# Fitting a nanobody to a helix and loop of a host attachment protein

This site poses a mixed chemical problem. A helix presents leucines beside glutamates, and the neighbouring loops intersperse small or nonpolar residues with arginines and aspartates. A binder has to cover the greasy parts without burying charged groups that lack a partner.

The target is a host attachment protein from Gammaproteobacteria, possibly a single domain of it: MRTHAGVWIDHRSAIVVILADGKSSTATIASQTEKPSRTSGGSHQREPWAHQSVVAEDHRDREYRHALTRFYEAVGKAIARADDLYLVGSGEARKELLHYLEEHDRFTGRVRESKPAQEMTEAEMVAETRRFYHLPMQEAS

The starting binder is a 115-residue nanobody: EVQLVESGGGLVQTGDSLRLSCAASGSDISNRPMAWFRQAPGKQRELVARVGFLGKTTYADFAKVRFTISRDTAKQTVYLQMSSLRPEDTAVYYCAVITPGDMYWGQGTQVTVSS

In silico complex, binder last:
Amino acid sequence: MRTHAGVWIDHRSAIVVILADGKSSTATIASQTEKPSRTSGGSHQREPWAHQSVVAEDHRDREYRHALTRFYEAVGKAIARADDLYLVGSGEARKELLHYLEEHDRFTGRVRESKPAQEMTEAEMVAETRRFYHLPMQEAS
Amino acid sequence: EVQLVESGGGLVQTGDSLRLSCAASGSDISNRPMAWFRQAPGKQRELVARVGFLGKTTYADFAKVRFTISRDTAKQTVYLQMSSLRPEDTAVYYCAVITPGDMYWGQGTQVTVSS
Repeated sequence: MRTHAGVWIDHRSAIVVILADGKSSTATIASQTEKPSRTSGGSHQREPWAHQSVVAEDHRDREYRHALTRFYEAVGKAIARADDLYLVGSGEARKELLHYLEEHDRFTGRVRESKPAQEMTEAEMVAETRRFYHLPMQEAS
Repeated sequence: EVQLVESGGGLVQTGDSLRLSCAASGSDISNRPMAWFRQAPGKQRELVARVGFLGKTTYADFAKVRFTISRDTAKQTVYLQMSSLRPEDTAVYYCAVITPGDMYWGQGTQVTVSS
């Protein structure tokens, strides 16, 4: 029996749907991240300690990237046994996830589709995943 | 399901080049991880080169300068271009589709490199 995965993803969370043995399961994985922001002052905030602020921002950028890496690793573990992947969501997060999966050998199934999609609920993603895989499964009979 | 047939092996001299082909049928290989492995007599089968589902290539240390893996999706074929061949490259070369939890193998093609 083939295992089919559907993933909706952005930089803050992923919804993972697994269809196997006539059953479905879902999980939401949080990235535990807040995108780093740069200190923005008025037009004349050129302070002597701006160098220190840049160093703090570099440290937060590094921590943000580490958190995203752990997040993509968690998604990879959730889909590791899937034969197929249907991937939707934010363009940057989708591309970063696929790059991570390939770079680290986390997924050896077939990426059926990757396309943009707005935020979904778990229920919506389950329905979307069932819709996608029902159409391709009909051609085998 | 997928059937893999390797070809292009043979007897060659040290320093020669050789191109191995792996023709796939029964399944589309366009977005599937594929690899070449080799097995010399008395040794374990070892990875030579891999191409990922996005097309990223990975090589064993012994292969990374002298060998190139590529995929032609229109012909449903994966290639291994080997150059500067040495006697230690003598082995049966196998094409494989990598799947979750398993490997699907071809029958292999013999490469023999003489001094």

All structures and binding effects described here are computed, and none is measured. Numbering runs sequentially along each chain and follows no antibody scheme. A script chooses the changes, applying each set to the best design so far.

At the start, the binder's CDR2 loop meets the target helix, with F53 against target L98, L101, E102, F107 and V111. Binder R50 forms a salt bridge with target D105, while CDR1 and CDR3 reach the loop around target T108.

## 1. P33V/I98L/M103K

Binder P33 in CDR1 and I98 in CDR3 both rest against target T108, while binder M103 has no steady contact. The triple mutant is predicted to outperform the starting design, and all three changes are kept.

V33 preserves the contact with T108, binder L98 only grazes it, and K103 stays clear of the target. The contacts do not explain the gain, and no single change can take the credit.

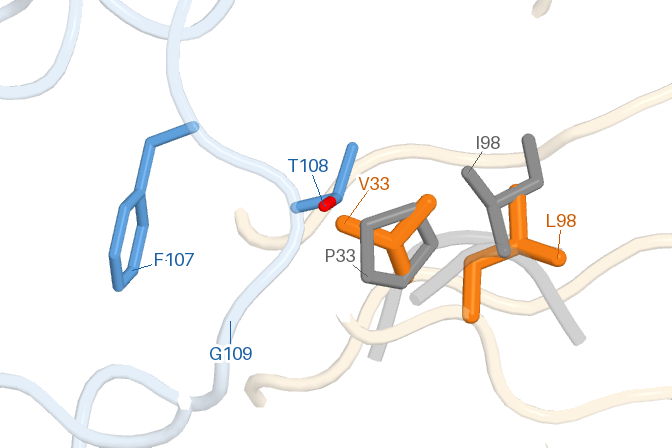
P33V and I98L beside target F107, T108 and G109, with old side chains gray, new ones orange and target residues blue. Dashes in these pictures mark polar contacts in a single prediction; only those that persist from model to model count as bonds in the text.

## 2. L98G/P100L

Binder L98 brushes target T108, and P100 in CDR3 lies against target R81, D83, T108 and G109. In the model, this form of the binder grips the target far less tightly than the best design so far, so it is dropped.

G98 still brushes T108, but L100 has no steady contact. A new hydrogen bond between the backbones of binder N31 and target V111 does not compensate. Losing the proline's contacts is a plausible cause, though glycine may also loosen CDR3.

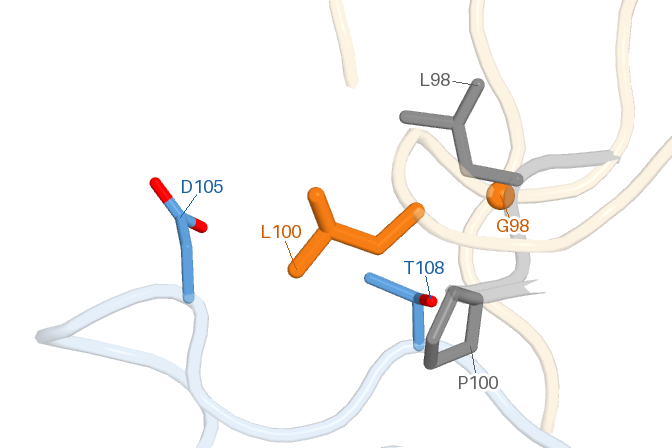
L98G and P100L near target D105 and T108, with the old binder laid onto the new pose.

## 3. R32P/G101L

Binder R32 in CDR1 lies against target R110, bringing two positive charges close together. Binder G101 has no steady contact. One would expect this mutant to bind far more weakly than the best design so far, and it is set aside.

The model cannot place it reliably on the target. Introducing proline and removing glycine both restrict backbone shape, so either could distort its loop.

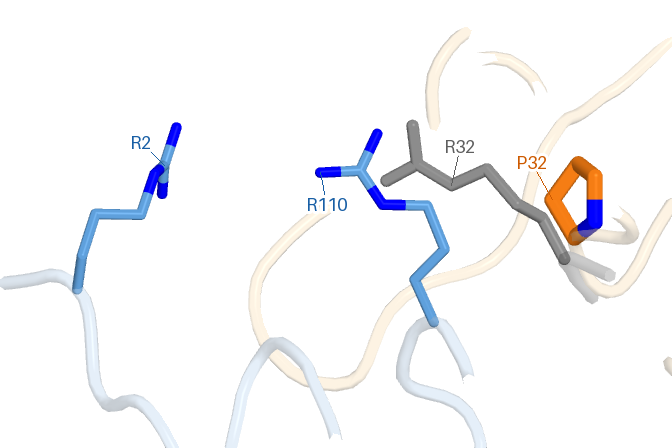
R32P, shown with target R2 and R110.

## 4. T99V

Binder T99 in CDR3 makes only a glancing contact with target T108. The mutant shows enhanced predicted binding and becomes the best design so far.

V99 forms a backbone hydrogen bond to T108, while binder V33 loses its contact with that residue. Valine has nearly the shape of threonine, with a methyl replacing the hydroxyl. Its side chain cannot hydrogen-bond, so the benefit probably comes from how it positions the CDR3 backbone.

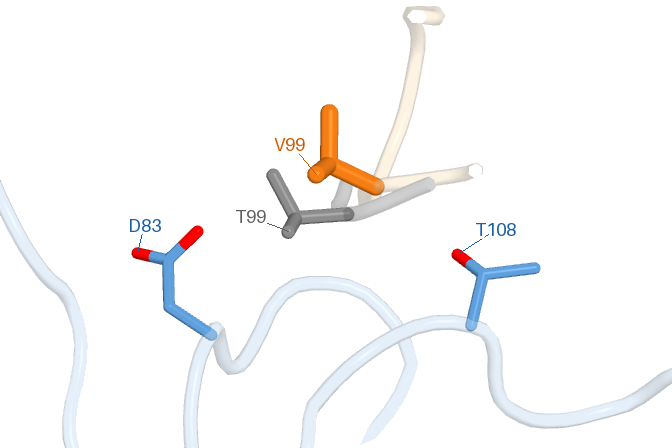
T99V, shown with target D83 and T108.

## 5. K56R/T58S

Binder K56 in CDR2 lies along target E102 and E103, with a backbone hydrogen bond to the first and a salt bridge to the second. Binder T58 has no steady contact. For K56R/T58S, computed binding is higher, and both changes are carried forward.

R56 keeps all of the lysine's interactions, and S58 stays away from the target. In CDR1, D28 and N31 gain hydrogen bonds to target R110, and V33 returns to T108. Arginine's broad charged group suits a pair of glutamates, and the binder may settle better as a whole, but the two changes are not tested separately.

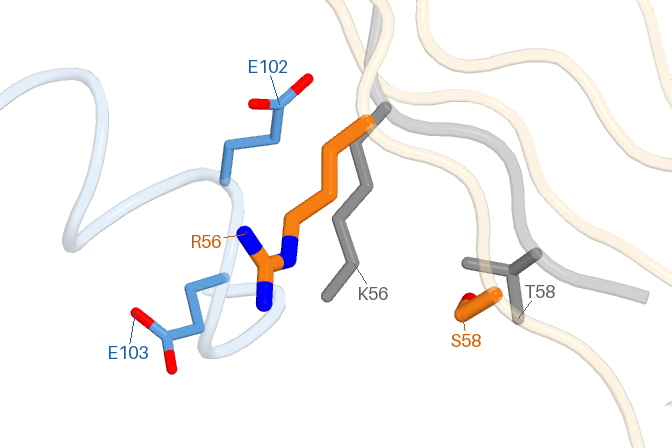
K56R and T58S, shown with target E102 and E103.

## 6. D28F/R32P/P100Y

Binder D28 makes a backbone hydrogen bond to target R110, and R32 lies against the same arginine. Binder P100 contacts target R81, T108 and G109. This set is predicted to fall far short of the best design so far and is discarded.

F28 and P32 make no steady contacts. Y100 leans on target D83 and hydrogen-bonds to it, and also makes a backbone hydrogen bond to T108. Elsewhere, the binder loses the N31 bond to R110, the V33 contact with T108 and the packing of R56 against E103. The tyrosine's new bonds apparently cannot offset such widespread losses.

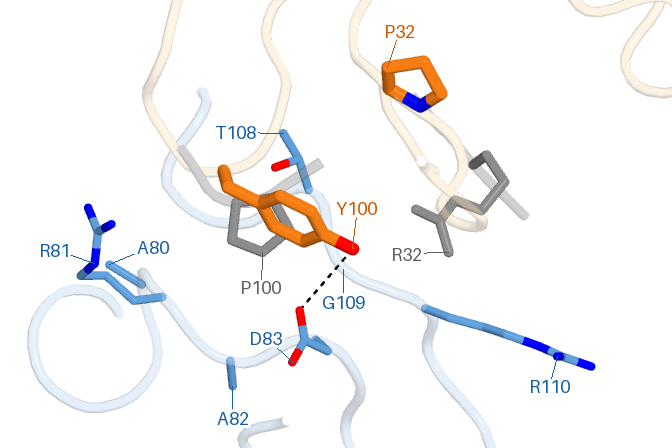
P100Y and R32P, shown with target A80 to D83 and T108 to R110.

## 7. G52S

Binder G52 in CDR2 sits just within reach of target E102. The G52S form is modelled to grip the target much less tightly and is not kept.

S52 presses against E102 and hydrogen-bonds to it. However, binder F53 and L54 both lose their backbone hydrogen bonds to that glutamate, and L54 loses contact with target H99. Glycine probably leaves room for E102 to nestle against the CDR2 backbone, an arrangement that even a small side chain disturbs.

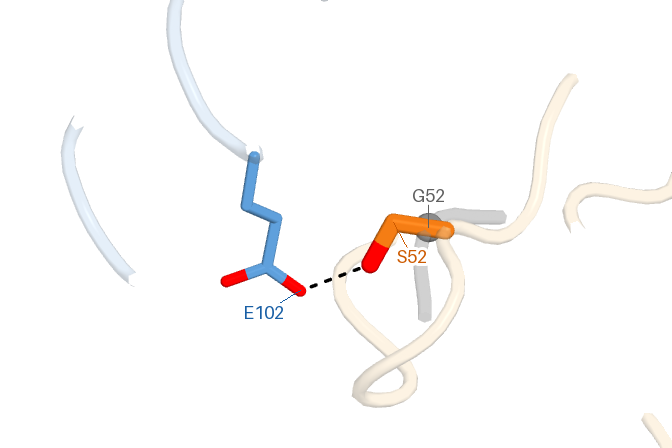
G52S beside target E102.

## 8. P100L

Binder P100, which rests against target R81, T108 and G109, now changes on its own. One would expect the mutant to bind far more weakly, so proline stays.

No dependable bound structure emerges. This change alone is thus enough for a loss as severe in kind as that of mutant 2. Leucine is also nonpolar, which suggests that proline's compact shape or its constraint on the backbone is what matters.

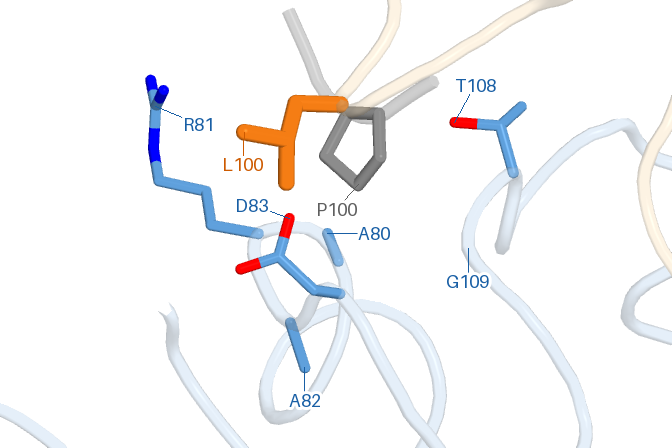
P100L, shown with target A80 to D83, T108 and G109.

## 9. G52N/G55R

Both binder glycines border target E102: G52 touches it lightly, and G55 gives it a backbone hydrogen bond. Predicted binding is greatly diminished in the double mutant, which is dropped.

Its position on the target is uncertain. Arginine might seem a good match for glutamate, but side chains here may crowd or reshape the CDR2 turn. That fits the G52S result, although the effect of G55R alone is unknown.

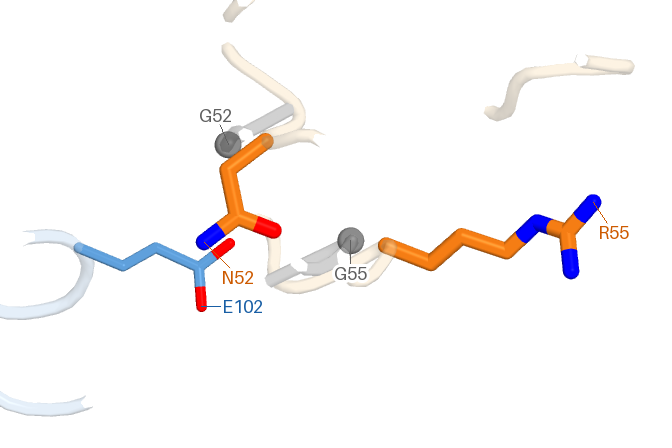
G52N and G55R near target E102, with the mutant laid onto the earlier design's pose.

## 10. R56Y/L98Q

Binder R56 contacts target E102 and forms a salt bridge with E103, while binder L98 now rests against target T108. For this pair, computed binding is far lower, and neither change is kept.

Y56 lies against target H99 and E102 and retains its backbone hydrogen bond, but the salt bridge is gone. Q98 still contacts T108. The binder also loses the backbone bonds from G55 to E102 and from D28 to R110, along with the V33 contact. Removing a positive charge beside the acidic helix is a likely contributor, though a polar residue at binder position 98 may also cost something.

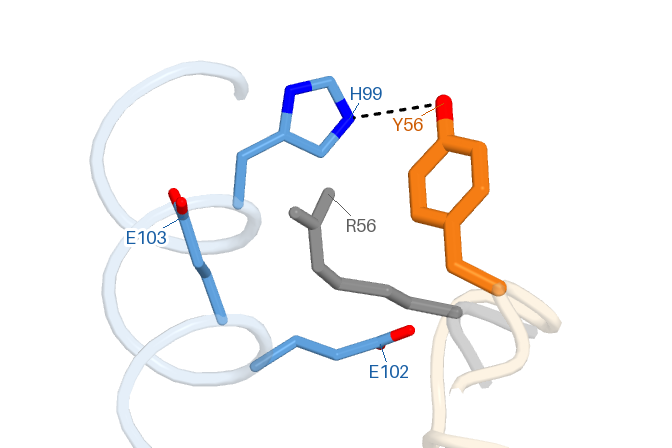
R56Y, shown with target H99, E102 and E103.

## 11. D28N/L98F/P100S

Binder D28 bonds to target R110 through its backbone, binder L98 contacts T108, and P100 covers R81, T108 and G109. The mutant is predicted to underperform the best design so far by a wide margin and is set aside.

N28 only skims R110, F98 keeps the T108 contact, and S100 trades the proline's packing for a hydrogen bond to target D83. The backbone bond to T108 passes from binder V99 to G101. This suggests that CDR3 has shifted, though the three changes cannot be separated.

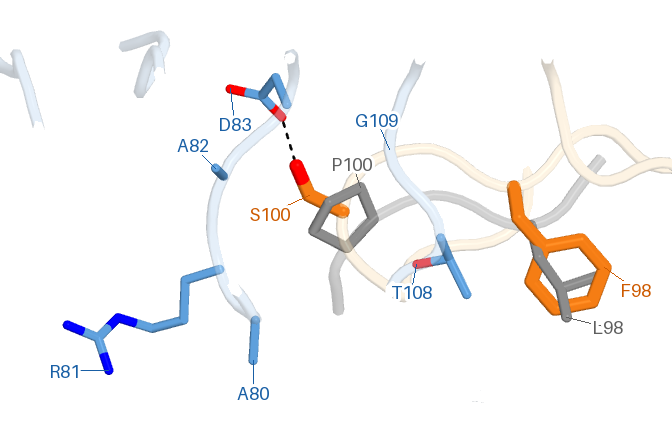
P100S and L98F, shown with target A80 to D83, T108 and G109.

## 12. R32Q

Binder R32 lies against target R110 despite their like charges. The R32Q form grips the target less tightly in the model, so arginine is retained.

Q32 keeps the contact and adds a hydrogen bond to R110, so the contacts do not account for the loss. Arginines can stack their flat ends together, and binder R32 may also support the shape of CDR1, but both explanations are conjecture.

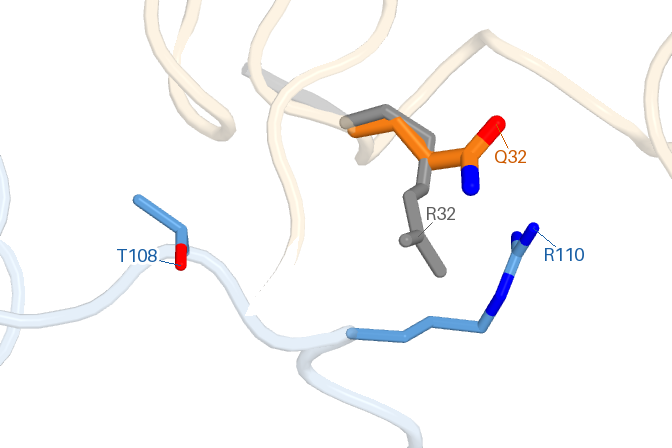
R32Q, shown with target T108 and R110.

## 13. R32W/V33T/F53E

Binder R32 contacts target R110, and V33 contacts T108. Binder F53 lies among target L98, L101, E102, F107 and V111 and makes a backbone hydrogen bond to E102. One would expect this mutant to bind much more weakly, and it is discarded.

The model finds no convincing way to dock it. Placing a carboxylate on a nonpolar patch next to E102 is probably costly, although the CDR1 changes may contribute.

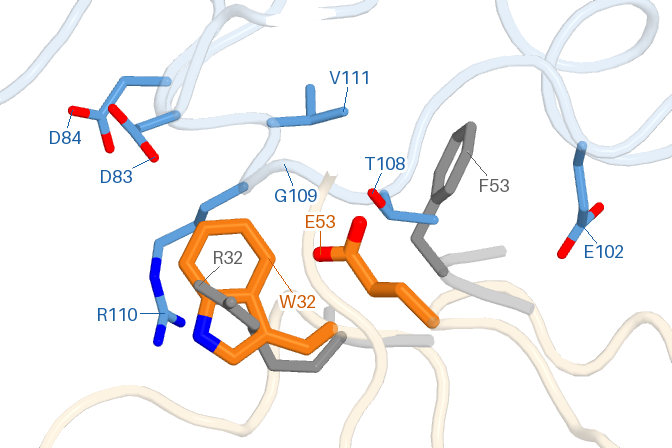
F53E and R32W near target D83, E102 and T108 to V111, with the mutant laid onto the earlier design's pose.

## 14. P100R

Binder P100 again starts against target R81, T108 and G109. The mutant's predicted binding is sharply diminished, and the change is not kept.

No reliable complex is obtained. Arginine could in principle pair with target D83, but it also brings positive charge near R81. Since leucine fares badly too, losing proline's shape and rigidity is the simpler explanation.

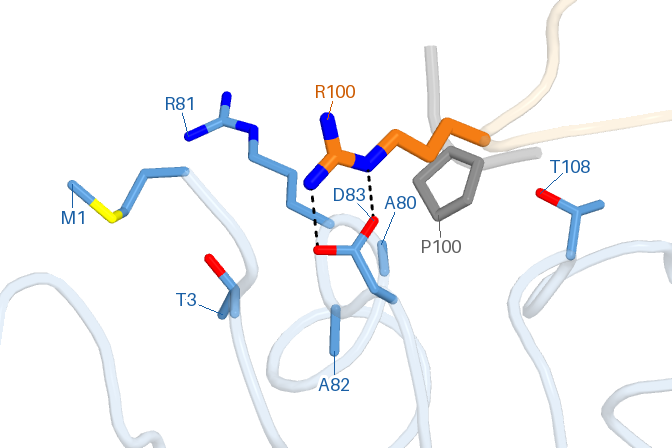
P100R, shown with target A80 to D83 and T108.

## 15. R32Y/F53L

Binder R32 sits against target R110, and F53 covers the nonpolar patch between the target's helix and loop. For R32Y/F53L, computed binding is far lower, and the mutant is dropped.

The binding geometry is left unresolved. Leucine keeps position 53 nonpolar but may cover the patch less fully than an aromatic ring. Replacing R32 is already unfavorable in mutant 12, so F53L cannot be assigned the whole loss.

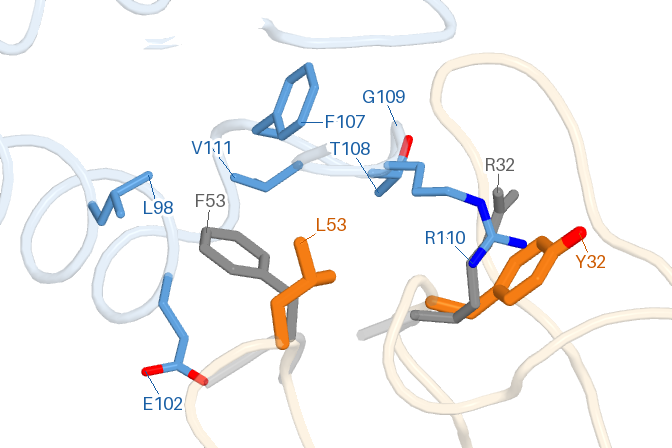
R32Y and F53L near target L98, E102 and F107 to V111, with the mutant laid onto the earlier design's pose.

## What the target asks of a binder

The best design overall is mutant 5, which carries P33V/K56R/T58S/I98L/T99V/M103K. It is predicted to bind far better than the start, with a confidently modelled interface.

Its sequence is: EVQLVESGGGLVQTGDSLRLSCAASGSDISNRVMAWFRQAPGKQRELVARVGFLGRTSYADFAKVRFTISRDTAKQTVYLQMSSLRPEDTAVYYCAVLVPGDKYWGQGTQVTVSS

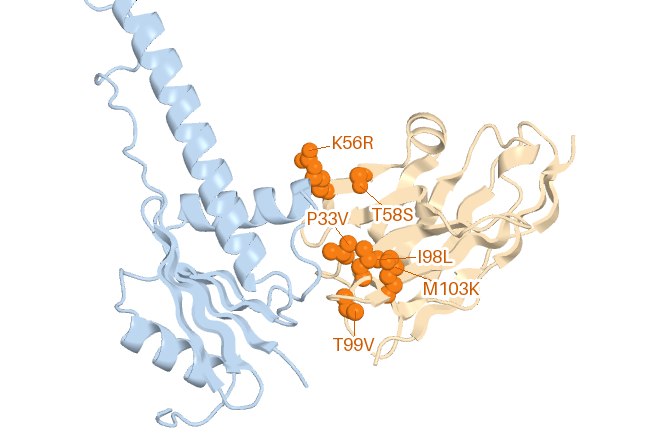
The final complex, with the target pale blue, the binder pale orange and side chains that differ from the start as orange spheres.

At the target helix, the predictions favor a CDR2 whose backbone, from F53 to R56, hydrogen-bonds to target E102, with glycine at binder position 52 leaving room and G55 retained. Binder F53 and L54 cover the nonpolar surface, while R50 and R56 pair with target D105 and E103.

At the target loops, they favor nonpolar binder residues around T108: V33, L98, V99 and especially the compact, rigid P100. Target R110 is met by hydrogen bonds from binder S27, D28 and N31, and by R32, which does better than glutamine despite its charge.

The predictions argue against replacing binder P100 or adding a side chain at position 52. Less directly, since other changes accompany them, they disfavor losing the ring at 53 or the positive charge at 56. A new side-chain hydrogen bond is a poor guide here: S52, Q32, Y100 and S100 each make one, and each belongs to a mutant predicted to bind more weakly.